# Side-chain replacements in a nanobody against a PDZ domain

The starting design is a 123-residue nanobody that sits against a PDZ domain-containing protein, using its framework and its third complementarity-determining loop, CDR3. All structures and binding effects described here are computed, not measured.

Target sequence: MSKSLKRKNHWTNKVHECVIERGQEGELGFEIRGGAESGHFPYLGEVKPGKVSYQSGKLVPEELVLEVNETPVAGLTIRDVLAVIKHCKDPIRIKCVKQGKLSS

Starting nanobody: EVQLVESGGGLVQPGGSLRLSCAASGFTFSDYWMSWVRQAPGKGLEWIGRIDTGGNTLYNPSLESLVTISRDNSKNTLYLQMNSLRAEDTATYYCARAGRPGGSGIPYGIAYWGQGTTVTVSS

Residues are numbered sequentially along each chain, not by an antibody scheme. In the binder's framework, Gln39, Leu45, Tyr94 and Trp113 gather around target Trp11, while Val37 and Trp47 meet target Phe41. In CDR3, Ile106 and Pro107 rest against the target helix bearing Val84, and Gly109 and Ile110 form backbone hydrogen bonds with target Pro72 and Ala74, respectively.

Each variant is made from the reference, the best design so far, beginning with this one.

## P101Y

The complex bearing P101Y is predicted to be about as tight as the reference complex. Binder Pro101, in CDR3, only grazes target Asp80, and tyrosine finds no lasting partner. The position seems to contribute little in this pose, and proline stays.

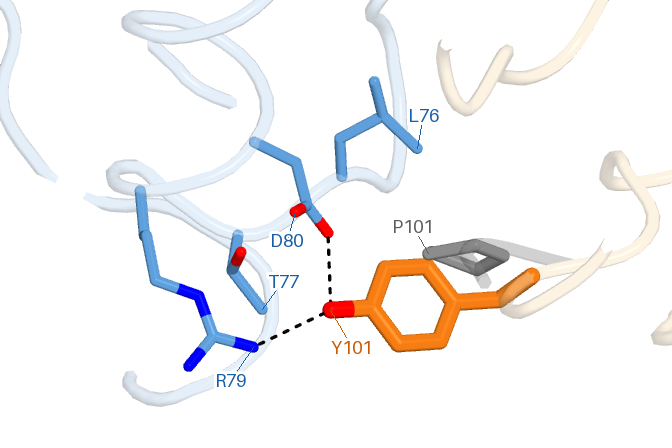
P101Y near target Leu76, Arg79 and Asp80, with the old side chain gray, the new one orange and target residues blue. Only one of the repeated predictions is pictured each time, with dashes for its possible hydrogen bonds; the text counts only contacts that most of the models share.

## I110Y

Judged against the reference, the I110Y variant's predicted hold is far looser. Binder Ile110 lies against target Phe41 and Ala74, whereas the tyrosine variant cannot be placed reliably. The larger ring may not fit there, and the replacement is dropped.

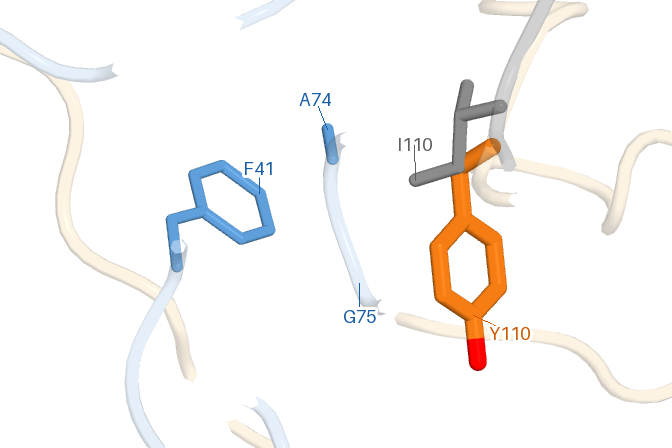
I110Y beside target Phe41, Ala74 and Gly75.

## Y108M and A111V

Built from the reference, the variant with Y108M and A111V is computed to be the weaker binder. In CDR3, Met108 engages target Pro72 more fully than tyrosine does, and Val111 keeps alanine's contact with that proline. However, the pose shifts. Despite new contacts with target Ala36 and Gly39, binder Leu45 loses its backbone hydrogen bonds and binder Tyr94 leaves target Trp11. These losses may outweigh the gains, and neither replacement is kept.

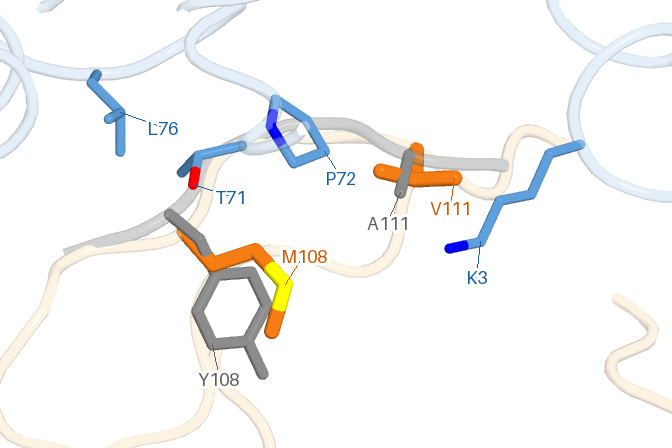
Y108M and A111V with target Thr71, Pro72 and Leu76.

## A98G

The binder with A98G is a stronger predicted hit than the reference. Neither alanine nor glycine at this CDR3 position touches the target steadily, so contacts do not explain the gain. Removing the methyl group may let the loop settle more comfortably. A98G is carried forward.

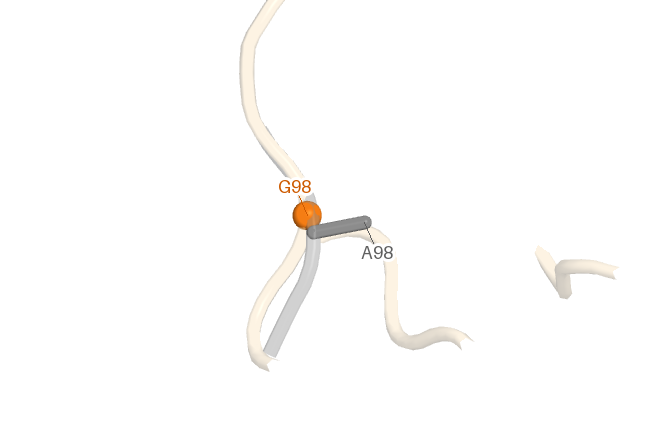
A98G, with no target residue close enough to be drawn.

## A111W

The A111W mutant is expected to bind less avidly than the reference. Alanine and tryptophan both lean on target Pro72, so the large indole adds bulk without finding another partner. That bulk may be awkward to accommodate, and binder Ala111 stays.

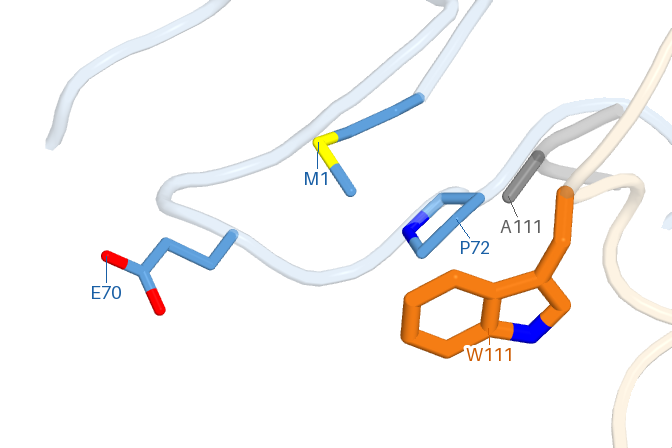
A111W near target Met1, Glu70 and Pro72.

## Y59T and G109W

If Y59T and G109W are introduced, predicted binding weakens sharply. In the reference, binder Tyr59 in CDR2 skims target Gly39, and binder Gly109 bonds to the backbone of target Pro72. The variant has no dependable placement. Tryptophan could obstruct the close approach of the backbones, although Y59T may share the blame. Both are discarded.

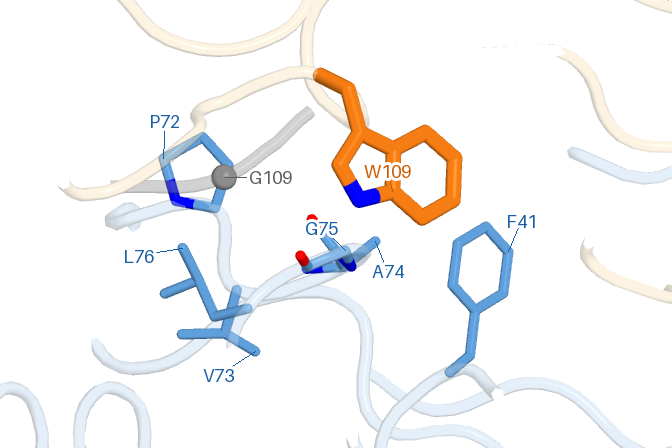
G109W, with the variant laid onto the earlier design's pose, near target Phe41, Pro72 and Ala74.

## P101Y and I110T

With P101Y and I110T together, the modelled complex is tighter than with the reference. Binder Tyr101 now forms a hydrogen bond to target Asp80, which proline's side chain cannot do. Binder Thr110 gives up isoleucine's contacts with target Phe41 and Ala74, including the backbone bond, and only brushes target Met1, Glu70 and Pro72. The pose shifts, bringing binder Trp33, Trp47 and Leu58 against target Leu76, Gly75 and Ala36, respectively.

P101Y alone makes little difference in the starting design, so the smaller, polar threonine may permit a pose that tyrosine can use. I110T is not tested alone, however. Both replacements join A98G in the reference.

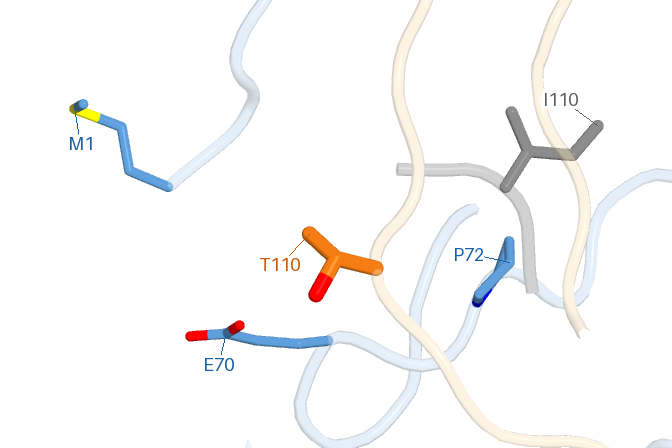
I110T, with the old binder laid onto the new pose, near target Met1, Glu70 and Pro72.

## W33Y

Compared with this reference, the W33Y variant's computed grip is much looser. Binder Trp33, in CDR1, covers target Gly75 and Leu76, which tyrosine scarcely reaches. The broader indole probably suits this nonpolar patch better, and it is retained.

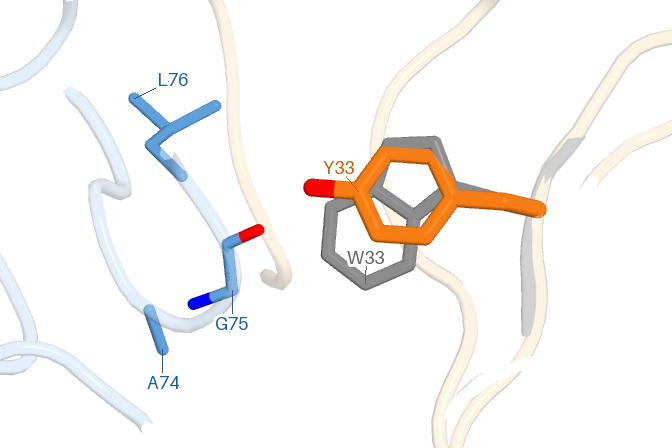
W33Y, with the old binder laid onto the new pose, beside target Ala74, Gly75 and Leu76.

## R50S

The R50S variant is predicted to be a far weaker binder than the reference. Binder Arg50, in CDR2, rests on target Gly75, while serine makes only glancing contact. No salt bridge is seen, so arginine's value may lie in its reach. Arginine stays.

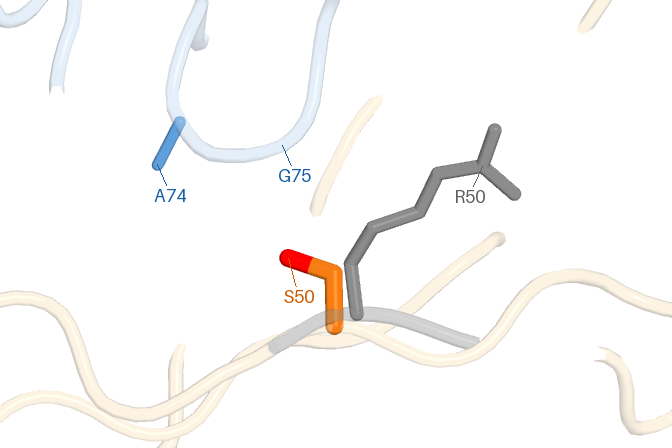
R50S beside target Ala74 and Gly75.

## G99L and T110S

The binder with G99L and T110S is a much weaker predicted hit. Binder Leu99 reaches target Leu76, where glycine merely skirts target Pro72, and binder Ser110 stays as peripheral as threonine. Meanwhile, binder Tyr101 loses its bond to target Asp80, and binder Pro107 leaves target Leu76 and Asp80. Leucine may displace the neighboring part of CDR3, but its effect is not isolated. Neither replacement is kept.

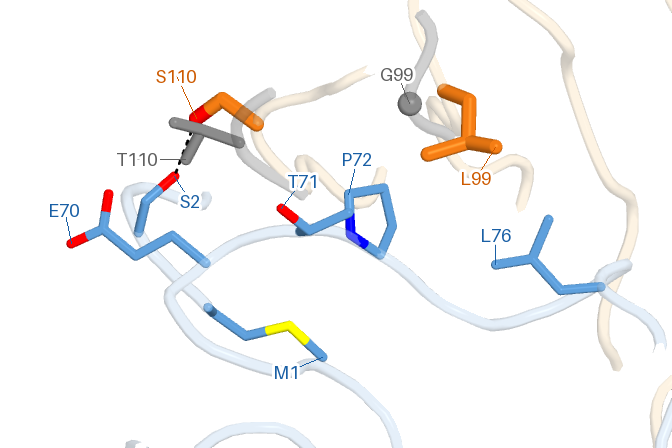
T110S and G99L with target Glu70, Pro72 and Leu76.

## R50P and P107S

The mutant carrying R50P and P107S is expected to bind far less avidly. In the reference, binder Arg50 meets target Gly75, and binder Pro107 meets target Leu76, Asp80 and Val84. No trustworthy arrangement emerges for the variant. Proline could distort the backbone at position 50, and serine offers less nonpolar surface at 107. The reference stands.

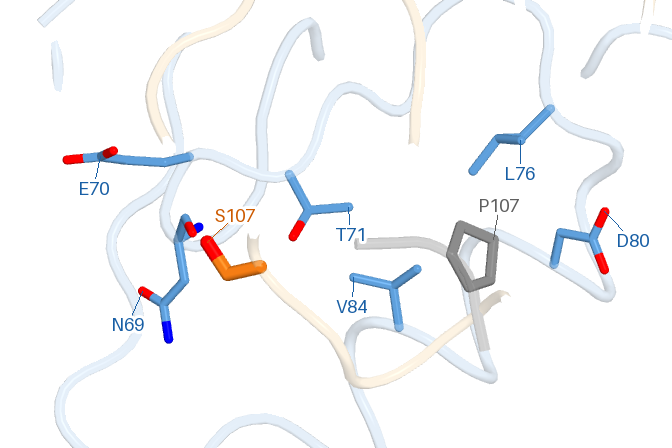
P107S, with the variant laid onto the earlier design's pose, near target Leu76, Asp80 and Val84.

## P107Y

If P107Y is introduced, predicted binding improves. Binder Tyr107 keeps proline's contacts with target Leu76 and Val84 and exchanges target Asp80 for Thr71. The backbone of binder Gly109 also gains a hydrogen bond to that threonine. The aromatic ring seems to cover this largely nonpolar surface well enough to offset the loss of the bond between binder Tyr101 and target Asp80. P107Y enters the reference.

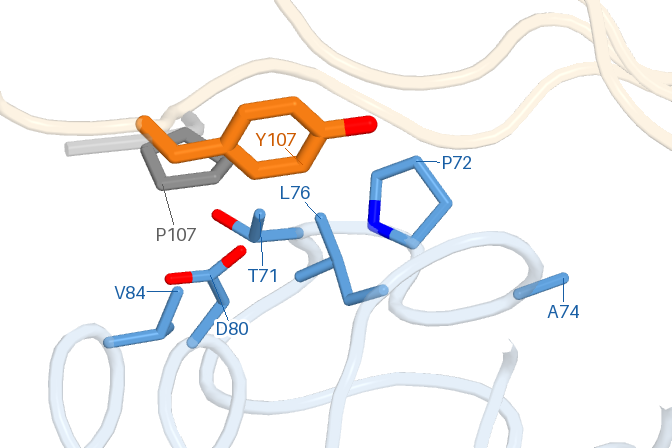
P107Y among target Thr71, Leu76, Asp80 and Val84.

## S35R and G99S

The complex bearing S35R and G99S is predicted to be far looser. Both binder positions go from faint contact to hydrogen bonding with the target backbone, Arg35 in CDR1 at target Ala74 and Ser99 at target Pro72. Yet the pose shifts, separating binder Gln39 from target Trp11 and binder Tyr107 from target Thr71, and breaking the bond from binder Tyr94 to target His10. The new bonds apparently cannot repay this disruption, and both replacements are dropped.

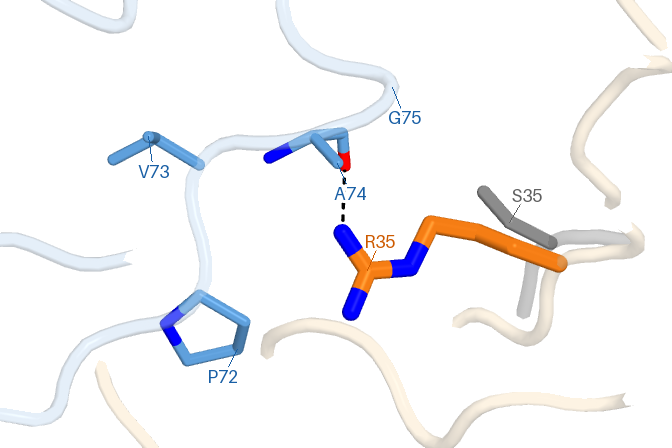
S35R beside target Pro72, Val73, Ala74 and Gly75.

## Y107R

Judged against the reference, the Y107R variant's modelled hold is much looser. Binder Tyr107 spans target Thr71, Leu76 and Val84, but with arginine the nanobody's position becomes uncertain. A flexible, charged side chain probably suits this patch less well than either a tyrosine or a proline ring. Tyrosine stays.

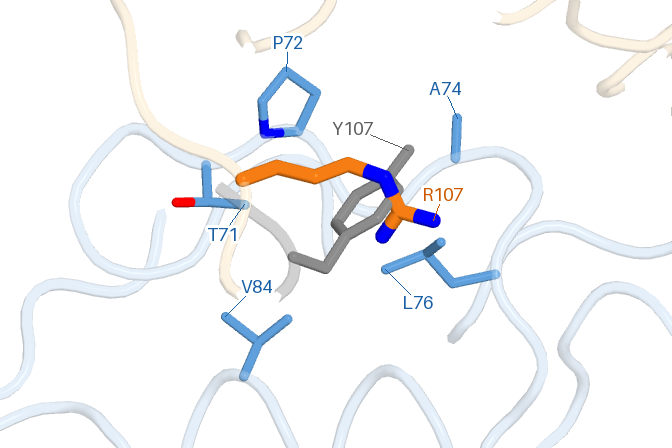
Y107R near target Thr71, Leu76 and Val84.

## G98N and Y108F

The variant built with G98N and Y108F is computed to be the weaker binder. Binder Gly98 lightly touches target Pro72, whereas asparagine bonds to the backbone of target Ala74. Either ring at binder position 108 only brushes target Thr71. Binder Trp47 also loses target Ala36, perhaps because bulk at position 98 alters the seating, though Y108F may contribute. Neither is retained.

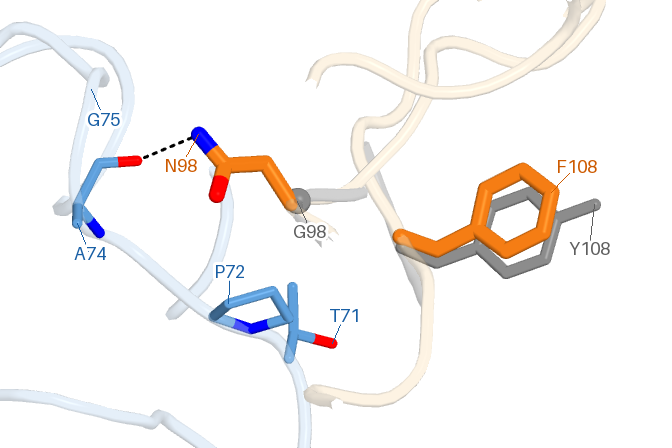
G98N and Y108F with target Thr71, Pro72 and Ala74.

## G98F

The binder with G98F is a far weaker predicted hit. Unlike glycine, phenylalanine presses against target Ala74 and Gly75, and binder Tyr107 gains target Pro72. However, binder Gln39, Leu45 and Trp47 lose target Trp11, Phe41 and Ala36, respectively. The ring may act as a wedge that lifts the framework away. Glycine stays.

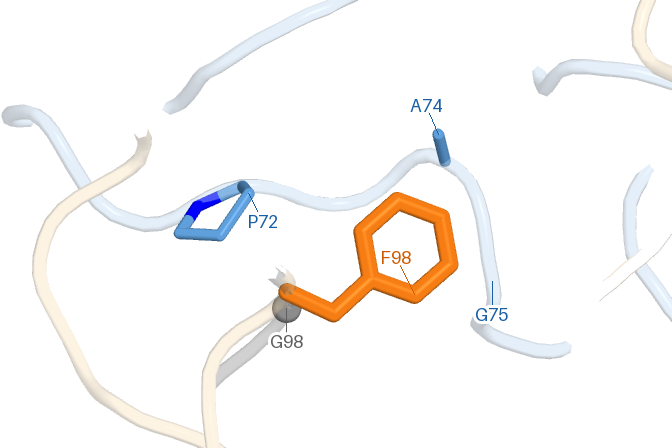
G98F beside target Pro72, Ala74 and Gly75.

## W33V and G99I

The mutant with W33V and G99I is expected to bind much less avidly. Binder Val33 loses tryptophan's contact with target Leu76, which binder Ile99 takes up in place of glycine's slight touch on target Pro72. Binder Tyr107 leaves target Thr71 and Leu76, and binder Ile106 leaves target His87. Lost coverage at 33 and crowding at 99 are both plausible causes, and neither replacement is kept.

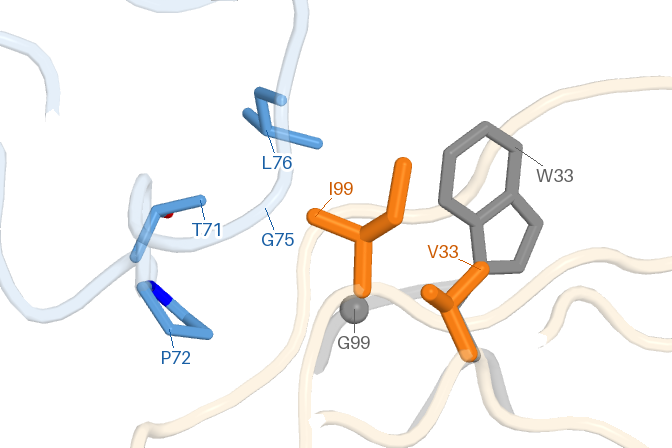
G99I and W33V with target Thr71, Pro72, Gly75 and Leu76.

## The resulting design

The best design carries A98G, P101Y, P107Y and I110T. It is predicted to bind far better than the starting nanobody, and its interface is modelled with confidence.

Final nanobody: EVQLVESGGGLVQPGGSLRLSCAASGFTFSDYWMSWVRQAPGKGLEWIGRIDTGGNTLYNPSLESLVTISRDNSKNTLYLQMNSLRAEDTATYYCARGGRYGGSGIYYGTAYWGQGTTVTVSS

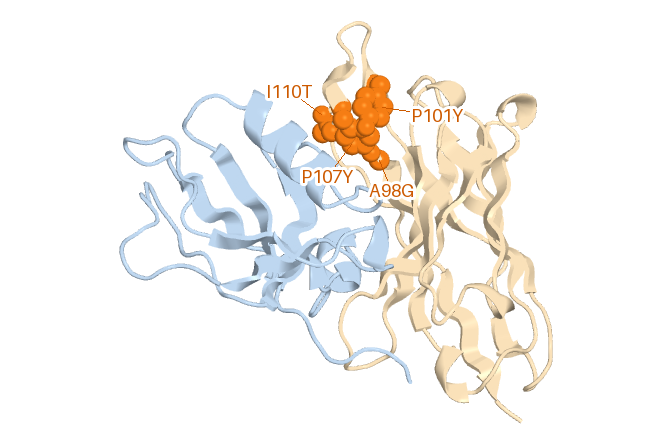
The whole final complex, with the target pale blue, the binder pale orange and side chains that differ from the start as orange spheres.

## What this target wants from a binder

The predictions favor a largely nonpolar, aromatic framework face. Binder Gln39, Leu45, Tyr94 and Trp113 surround target Trp11, while binder Val37, Leu45 and Trp47 meet target Phe41. These positions are never replaced, so their importance is inferred from contacts.

Along the target loop from Glu70 to Leu76, the predictions favor a broad tryptophan at binder position 33, a long arginine at 50 and a tyrosine at 107 that also reaches target Val84. Binder Tyr101 and Thr110 are favored as a pair. Small residues appear to suit binder positions 98, 99, 109 and 111, the last two bonding to the target through their backbones, although the evidence at 99 and 109 comes only from paired replacements.

The predictions argue against bulk at those small positions, tyrosine at 110, arginine at 107 and smaller side chains at 33 or 50. A new local contact is worth having only if the interface as a whole stays well seated.